Biochemist: The target is an ABM domain-containing protein from Alphaproteobacteria: MYAVVYQFKFPSISEAKVAAGFCSESLGGKISEYDFLGLNILISKNGDLNINVKFEDANSLKKFEGDSEKLFNDLRNSFVFKETKFAGVYAYSFEKEAIATEIKLSGPAYVKNN

The starting binder is an antibody Fv: VH: QVQLQESGPGLVKPSETLSLTCTVSGFTLSFYVEHWVRQAPGKGLEWLGVIYSYGEADYNTPFTSRLTISVDTSKNQFSLKLSSVTAADTAVYYCARYGIPYQIHWGQGTLVTVSS VL: EIVLTQSPDFQSVTPKEKVTITCRASQSVSTVLHWYQQKPDQSPKLLIKHASTLVSGIPSRFSGSGSGTDFTLTINSLEAEDAATYYCQQPYTSSQTFGQGTKLEIK

The predicted pose of the binder on its target:
Amino acid sequence: MYAVVYQFKFPSISEAKVAAGFCSESLGGKISEYDFLGLNILISKNGDLNINVKFEDANSLKKFEGDSEKLFNDLRNSFVFKETKFAGVYAYSFEKEAIATEIKLSGPAYVKNN
Amino acid sequence: QVQLQESGPGLVKPSETLSLTCTVSGFTLSFYVEHWVRQAPGKGLEWLGVIYSYGEADYNTPFTSRLTISVDTSKNQFSLKLSSVTAADTAVYYCARYGIPYQIHWGQGTLVTVSS
Amino acid sequence: EIVLTQSPDFQSVTPKEKVTITCRASQSVSTVLHWYQQKPDQSPKLLIKHASTLVSGIPSRFSGSGSGTDFTLTINSLEAEDAATYYCQQPYTSSQTFGQGTKLEIK
Repeated sequence: MYAVVYQFKFPSISEAKVAAGFCSESLGGKISEYDFLGLNILISKNGDLNINVKFEDANSLKKFEGDSEKLFNDLRNSFVFKETKFAGVYAYSFEKEAIATEIKLSGPAYVKNN
Repeated sequence: QVQLQESGPGLVKPSETLSLTCTVSGFTLSFYVEHWVRQAPGKGLEWLGVIYSYGEADYNTPFTSRLTISVDTSKNQFSLKLSSVTAADTAVYYCARYGIPYQIHWGQGTLVTVSS
Repeated sequence: EIVLTQSPDFQSVTPKEKVTITCRASQSVSTVLHWYQQKPDQSPKLLIKHASTLVSGIPSRFSGSGSGTDFTLTINSLEAEDAATYYCQQPYTSSQTFGQGTKLEIK
């Protein structure tokens, strides 16, 4: 099992909360397209934002990394933050049977004109 | 173009609940958050709160016991309720939307008067 | 709560002069400080984001600087249409705040 981990440090928790909502909506809409085995988004009181994306194979991870740069560029154009990332393999993984957590992926509805 | 319009009663009696709705129209960004801001006559801007897309709200500290912000995605609206109002709550109320990539849109504001 | 204190509260200014407005935060807000312009009977308009980034469509005579606790909005050559009230705002904390405002009038 492979993962890519994105780490962002915002100057403020308020900005990290906005970015977390954006990433949840944008990445939640991509679960089937990239066959995510898992998606975890975590924020801290100190303005950290951590995103962990799990994949069955390295090719899916590599494709996602390439395609996801636009999403993170939109963040870079909207906020100032420090960022790091790494990709790797799980040395150990345990997950208790999940209680379904429903995150609203689309927010308030409106029509985008292309 | 994105437009925001505040609506609700212009007059509210003391001790009652002030209730406003912000209706959003036009095409918009794929993501945004909503804010409420007010301005008492002749006074400065006062931030009231924000609601994030995942449903959390943050409120200005003096309002945490009286203020609720909510969203109705089926109606493309977000709302403000301020309980136990007094004359000090008389103000122009603005809704605002802020999106990614960064853009901000303001409503035109609506005056709410708290009076017997 | 982070208090933002602007200076001056009021200034009467001659066109084409340089105007400087300051905003002092009671605690550090890093660079997470914005500047708004509000004309009578209008909604606020964002001028500067993150202390120094000029918003698209805002005239280049506007600029911002500072970090931490001390911030400055500068209008290099004041025009008549710049008569307005100016606010700094911090969304750095969960309880966001505005400064008390600075009113500019034209002499």

Where do they meet?

Structural biologist: Mostly along the target's helices. Numbering is sequential along each chain; binder residues carry HC or LC, and unprefixed residues are the target's. The heavy chain covers a hydrophobic patch of V18, G21, F22 and F79, reaches D74 and S78, and forms salt bridges to K17. The light chain meets P11, S12, S14 and E15. Every structure and every effect on binding here is a computational prediction, not a measurement.

Biochemist: HC Y98L + LC T93S + LC S94T: keep or toss, binding-wise?

Structural biologist: Keep; predicted binding improves, so this becomes the parent sequence. HC L98 still rests against V18 but gives up the tyrosine's contact with F79, which HC Y102 picks up as the pose shifts. LC S93 retains the backbone hydrogen bond to S14, and LC T94 only grazes the target, as the serine does. LC Y92 gains a backbone hydrogen bond to S12, while LC P91 loses its bond to S14. No single edit can take the credit.

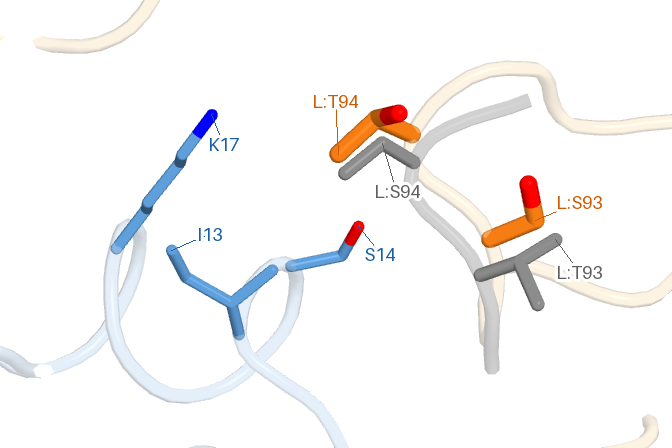
LC S94T and LC T93S beside target I13, S14 and K17, with old side chains gray, new ones orange and target residues blue. These views use one predicted model apiece and draw its polar contacts as dashes; a bond that most other predictions lack is treated as absent in the text.

Biochemist: True or false: the HC Y52F mutant would outperform the parent sequence in binding the target.

Structural biologist: False, it is predicted to underperform badly. HC Y52 lies against K17 and V18, and with phenylalanine no reliable pose emerges. Only the hydroxyl is removed, which suggests it matters, though the contacts don't show how.

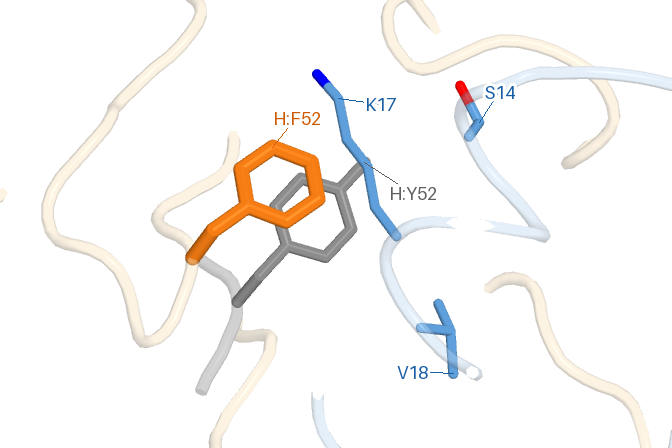
HC Y52F laid onto the parent sequence's pose, near target S14, K17 and V18.

Biochemist: I need a binder at least as good as the parent sequence. Does HC S53Y + HC I100Y + LC Y92R clear that bar?

Structural biologist: No, it is predicted to fall far short. In the parent sequence, HC S53 touches G21, HC I100 sits among F22, D74 and F79, and LC Y92 covers P11 and S12. The mutant cannot be placed with confidence. Crowding by the new rings or an arginine facing the proline could be responsible.

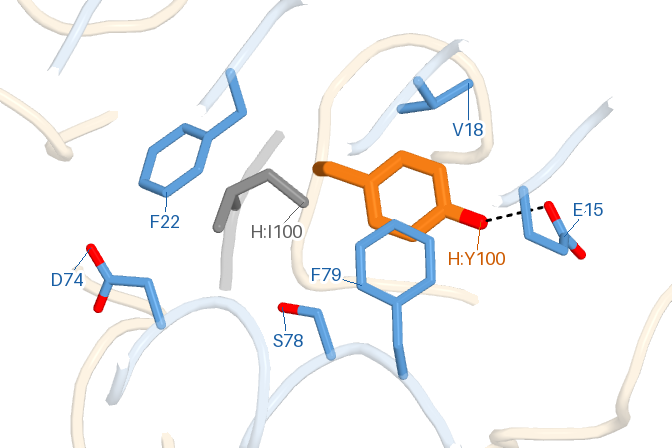
HC I100Y among target V18, F22, D74, S78 and F79.

Biochemist: HC S53V + HC Y102L + LC S93L: keep or toss?

Structural biologist: Toss; modelled binding worsens sharply. HC L102 contacts the stretch from N77 to V80 and keeps a backbone bond with S78, but HC V53 loosens from G21 and LC L93 loses the bond to S14. The binder shifts, taking HC F31 off G21 and HC Y52 off K17. Gains around S78 apparently cannot repay those losses.

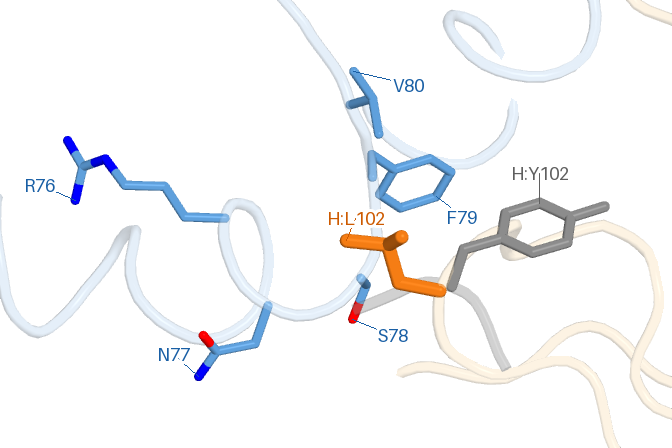
HC Y102L beside target R76 to V80, with the old binder laid onto the new pose.

Biochemist: True or false: HC V33L + HC S53G would outperform the parent sequence.

Structural biologist: False, it is expected to bind far worse. HC V33 touches V18 and HC S53 touches G21 in the parent sequence, while the mutant has no dependable pose. Leucine may be too long for the space, or glycine may slacken the loop.

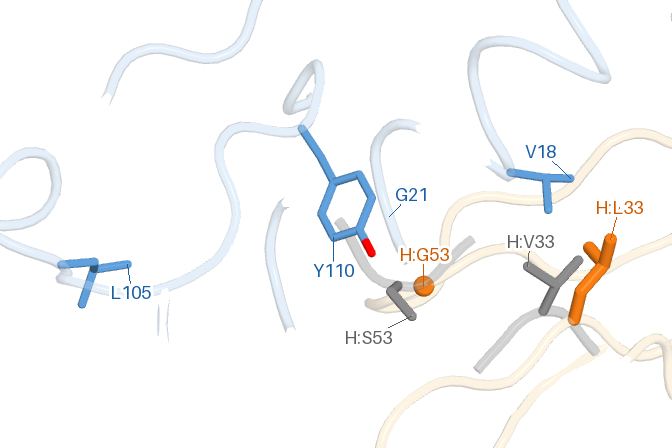
HC S53G and HC V33L near target V18, G21, L105 and Y110.

Biochemist: Is HC Y102H + LC Y92Q at least as good as the parent sequence?

Structural biologist: No, its predicted binding falls far short. Two tyrosines go, one lying on S78 and F79, the other on P11 and S12, and the complex becomes uncertain. Smaller, more polar side chains plausibly cover those surfaces poorly, but either edit could dominate.

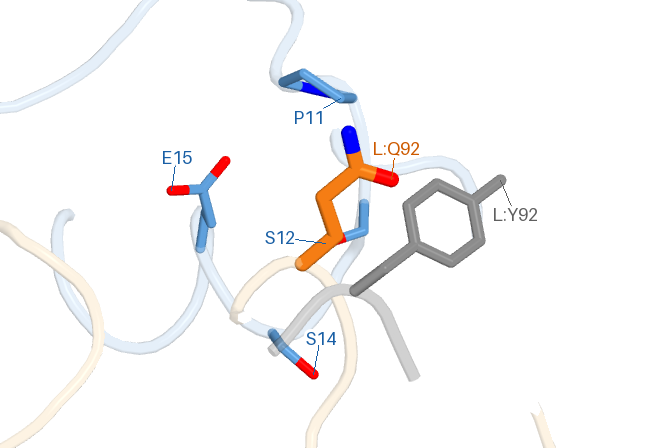
LC Y92Q laid onto the parent sequence's pose, near target P11, S12, S14 and E15.

Biochemist: HC L29H + HC F31M + HC D58A: keep or toss?

Structural biologist: Toss; computed binding worsens, and the pose moves. HC position 29 makes no lasting contact with either side chain. HC M31 keeps the phenylalanine's contacts with G21, F22 and E25, adding V18 and a backbone bond to E25. HC A58 loses the salt bridge to K17, the most visible cost, though not an isolated one.

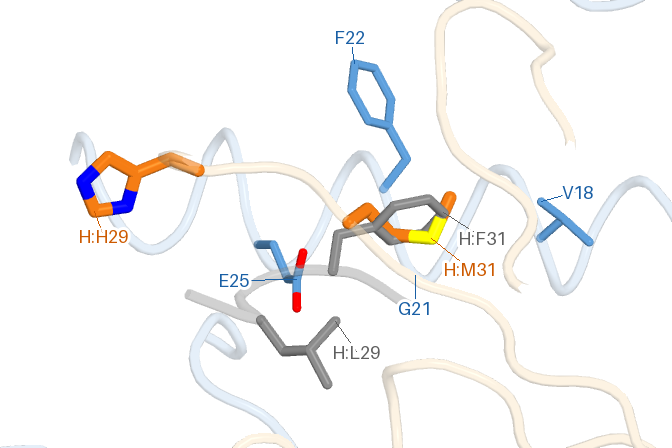
HC F31M and HC L29H with target V18, G21, F22 and E25.

Biochemist: True or false: LC S30G would outperform the parent sequence.

Structural biologist: False, the two are predicted to roughly tie, so the parent sequence stays. The serine only brushes P11, and glycine makes no steady contact. LC Y92 also loses its backbone bond to S12, which suggests that bond is dispensable here.

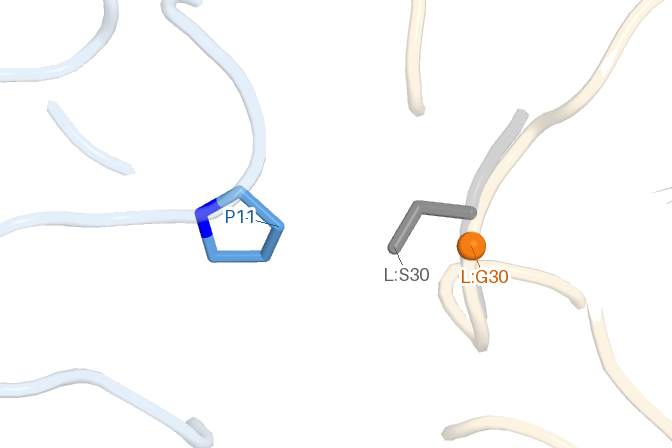
LC S30G beside target P11.

Biochemist: With the parent sequence as the bar, does HC I100V clear it?

Structural biologist: No, the prediction puts it far below. Isoleucine reaches F22, D74 and F79, whereas valine, one carbon smaller, merely skims V18 and S78. The neighbors suffer too: HC L98 leaves V18, and HC Y102 loses F79 and its bond to S78. The isoleucine's reach seems to seat the whole CDR-H3 loop.

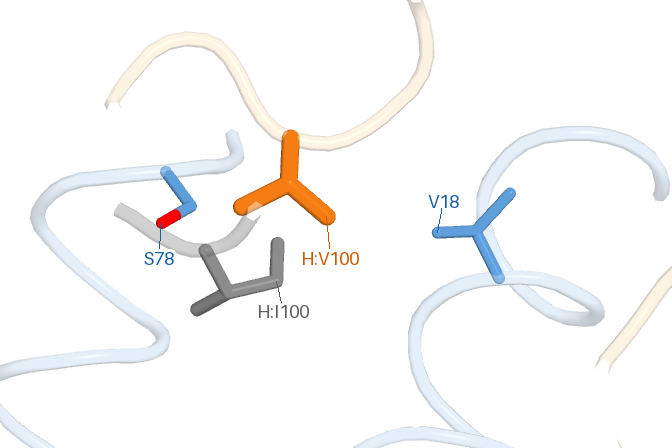
HC I100V near target V18 and S78, with the old binder laid onto the new pose.

Biochemist: LC Y92T: keep or toss?

Structural biologist: Toss; predicted binding is much worse. The tyrosine lies over P11 and S12, and threonine yields no trustworthy pose. Aromatic rings stack well on proline, and a short branched side chain probably cannot replace that surface. This also fits the mutants with arginine or glutamine here, although they carry other edits.

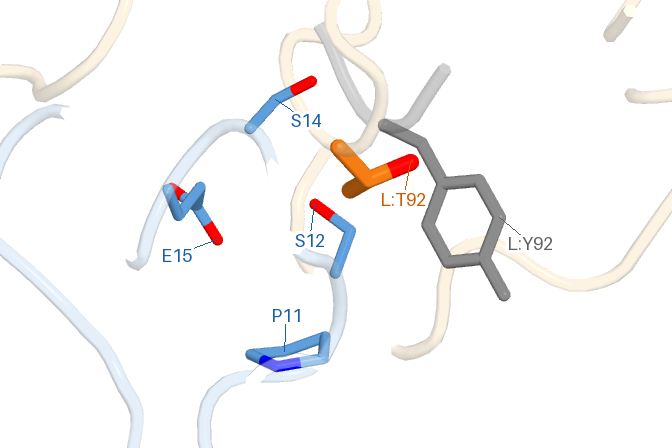
LC Y92T laid onto the parent sequence's pose, near target P11, S12, S14 and E15.

Biochemist: True or false: HC L29S would outperform the parent sequence.

Structural biologist: True, it is predicted to bind better, and it becomes the parent sequence. The leucine has no steady target contact, the serine just brushes E25, and neighboring HC S30 stops packing against E25. Those contacts don't explain the gain; an effect on the shape of CDR-H1 is possible.

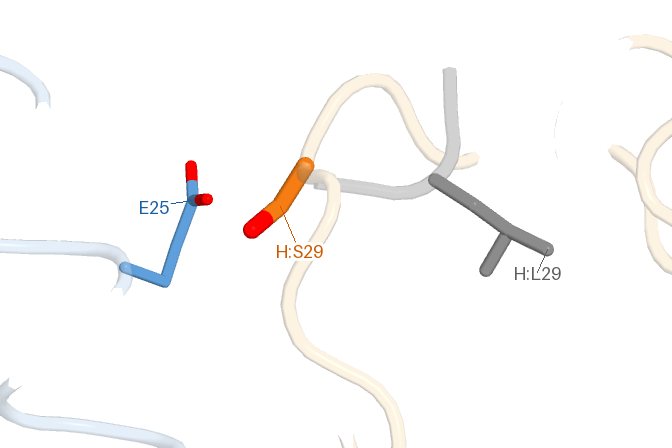
HC L29S near target E25, with the old binder laid onto the new pose.

Biochemist: I need at least a match for that new parent sequence. Does HC E56R + HC L98F qualify?

Structural biologist: No, it is expected to fall far short. HC R56 trades the salt bridge with K17 for a hydrogen bond to S14, and as the binder shifts, HC D58 and HC Y52 lose K17 too. Repulsion between arginine and lysine is a reasonable inference. But HC F98 also leaves V18 and scarcely reaches F79, so the blame may be shared.

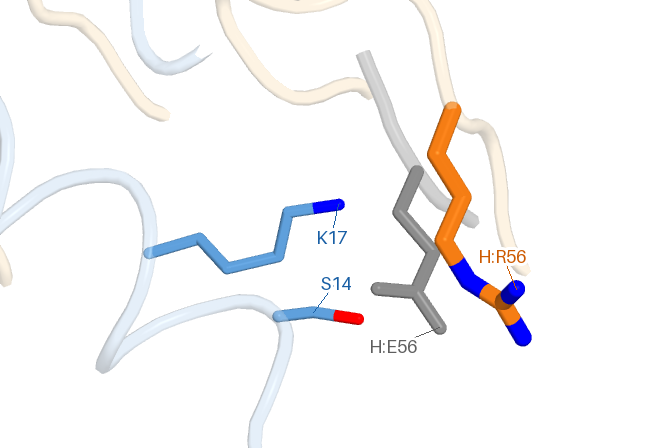
HC E56R beside target S14 and K17.

Biochemist: HC S30P + HC Y102Q + LC H50K: keep or toss?

Structural biologist: Toss; modelled binding drops steeply. The hydrogen bonds from HC S30 to E25 and LC H50 to E15 disappear, and HC Q102 only grazes S78, where tyrosine covers S78 and F79. In the shifted pose, HC P30 meets G107 and A109, and LC K50 meets R76 and V80. These new contacts seem poor compensation, especially with contacts to K17 and V18 also lost.

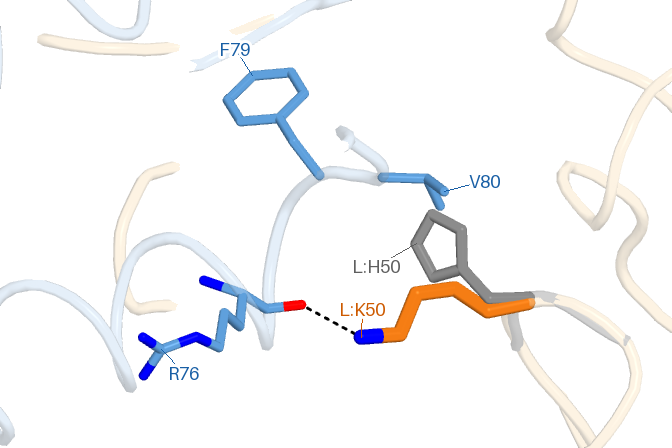
LC H50K near target R76, F79 and V80, with the old binder laid onto the new pose.

Biochemist: True or false: HC A57T would outperform the parent sequence.

Structural biologist: False, the prediction is about a tie, and the edit is not carried forward. Neither side chain holds a contact with the target. HC Y54 gains a contact with G21, with no evident benefit.

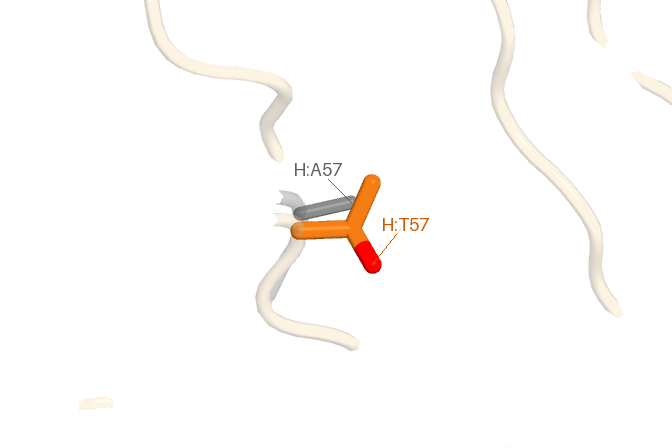
HC A57T, with no target residue close enough to be drawn.

Biochemist: Does HC Y54L + LC V55M at least match the parent sequence?

Structural biologist: Yes, and it is predicted to surpass it, so both edits enter the parent sequence. HC Y54 leans on K17, whereas leucine settles against G21 and L105, a nonpolar surface that should suit it. LC position 55 has no steady contact before or after. That makes the leucine the likelier contributor, but neither edit appears alone.

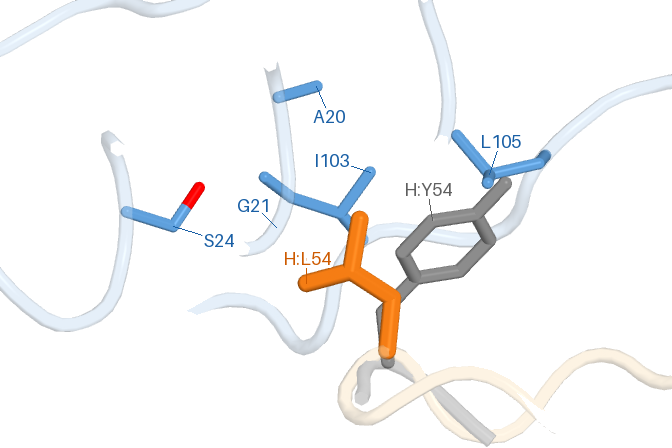
HC Y54L among target A20, G21, S24, I103 and L105, with the old binder laid onto the new pose.

Biochemist: HC S30N + HC E56S + HC P101D: keep or toss?

Structural biologist: Toss; computed binding worsens. HC N30 still reaches E25, through a backbone hydrogen bond. HC S56 gives up the glutamate's salt bridge to K17 and its contacts with L105. HC D101 leaves D74, where the proline rests, perhaps because the two acids repel. New hydrogen bonds form to S78 and E15, but HC I100 loses D74 and F79, and HC L54 loses L105.

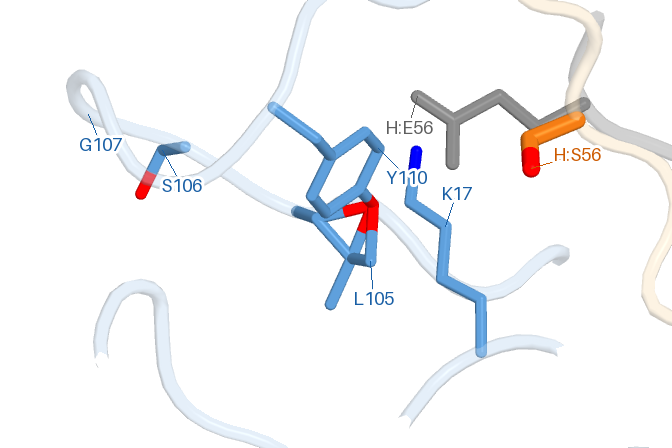
HC E56S near target K17, L105, S106, G107 and Y110.

Biochemist: True or false: HC L54Y + HC A57T + HC Y102P would outperform the parent sequence.

Structural biologist: False, it is predicted to underperform by a wide margin. HC Y54 lacks the leucine's packing against G21 and L105, and HC T57 stays off the target. HC P102 touches F22 and S78 but loses F79 and the backbone bond to S78, possibly because proline has no amide hydrogen. The pose shifts, pulling HC L98 from V18 and HC I100 from D74 and F79. Since the other two residues are tolerated in earlier sequences, proline is the main suspect.

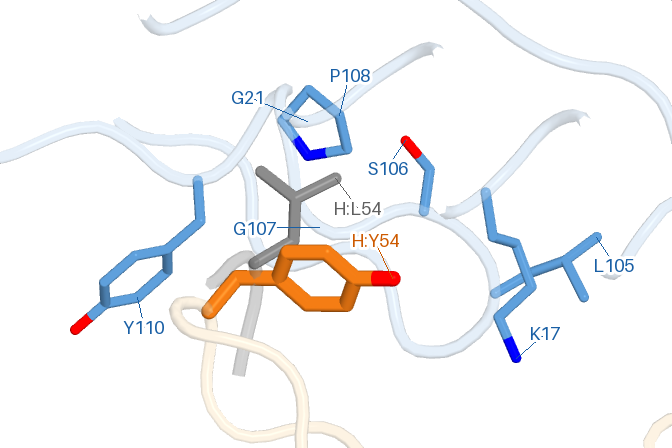
HC L54Y near target K17, G21, L105 and S106.

Biochemist: I need a binder no worse than the parent sequence. Does HC Y59S + HC L98S clear that bar?

Structural biologist: No, predicted binding falls far short. HC S98 loses the leucine's contact with V18, and in the altered pose HC L54 leaves L105 and HC Y102 leaves F79. A small polar residue may leave a gap over the hydrophobic patch. HC position 59 has no steady contact either way, though its tyrosine could support the antibody's own structure.

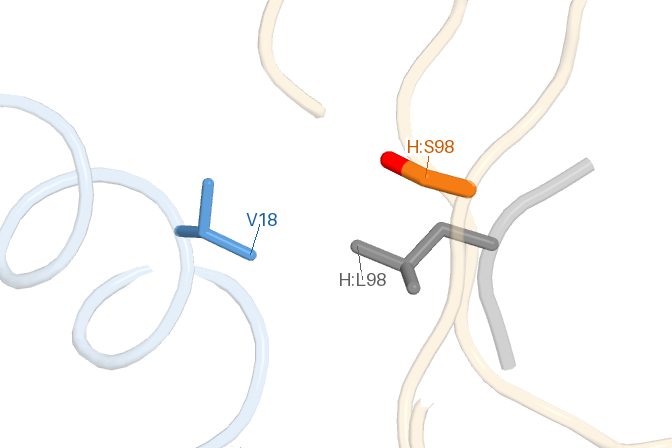
HC L98S beside target V18.

Biochemist: Which sequence ranks highest overall?

Structural biologist: The one carrying HC L29S + HC Y54L + HC Y98L + LC V55M + LC T93S + LC S94T. It is predicted to bind far better than the starting binder, with a confidently modelled interface: VH: QVQLQESGPGLVKPSETLSLTCTVSGFTSSFYVEHWVRQAPGKGLEWLGVIYSLGEADYNTPFTSRLTISVDTSKNQFSLKLSSVTAADTAVYYCARLGIPYQIHWGQGTLVTVSS VL: EIVLTQSPDFQSVTPKEKVTITCRASQSVSTVLHWYQQKPDQSPKLLIKHASTLMSGIPSRFSGSGSGTDFTLTINSLEAEDAATYYCQQPYSTSQTFGQGTKLEIK

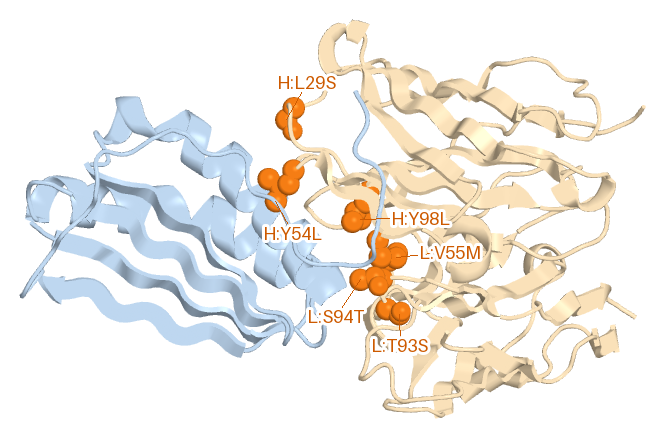
The whole final complex, with the target pale blue, the binder pale orange and side chains that differ from the start as orange spheres.

Biochemist: So what does this target want from a binder?

Structural biologist: The predictions favor closely fitted hydrophobic side chains at the center: HC I100 against F22 and F79, HC V33 and HC L98 on V18, and HC L54 on G21 and L105. Around them they favor tyrosines, with HC Y52 on K17 and V18, LC Y92 over P11, and HC Y102 on S78 and F79. Target K17 is best met by the acids HC E56 and HC D58, while hydrogen bonds join HC S30 to E25, LC H50 to E15 and the CDR-L3 backbone to S14.

The clearest warnings come from single edits: avoid shortening HC I100, removing the hydroxyl of HC Y52 or taking the ring from LC Y92. Combined edits argue, less directly, against neutralizing or reversing the charges facing K17, replacing HC Y102, or putting a small polar residue at HC position 98. The margins look more forgiving: LC position 30 accepts glycine, HC position 57 accepts threonine, and HC position 29 is predicted to do better with serine than with leucine.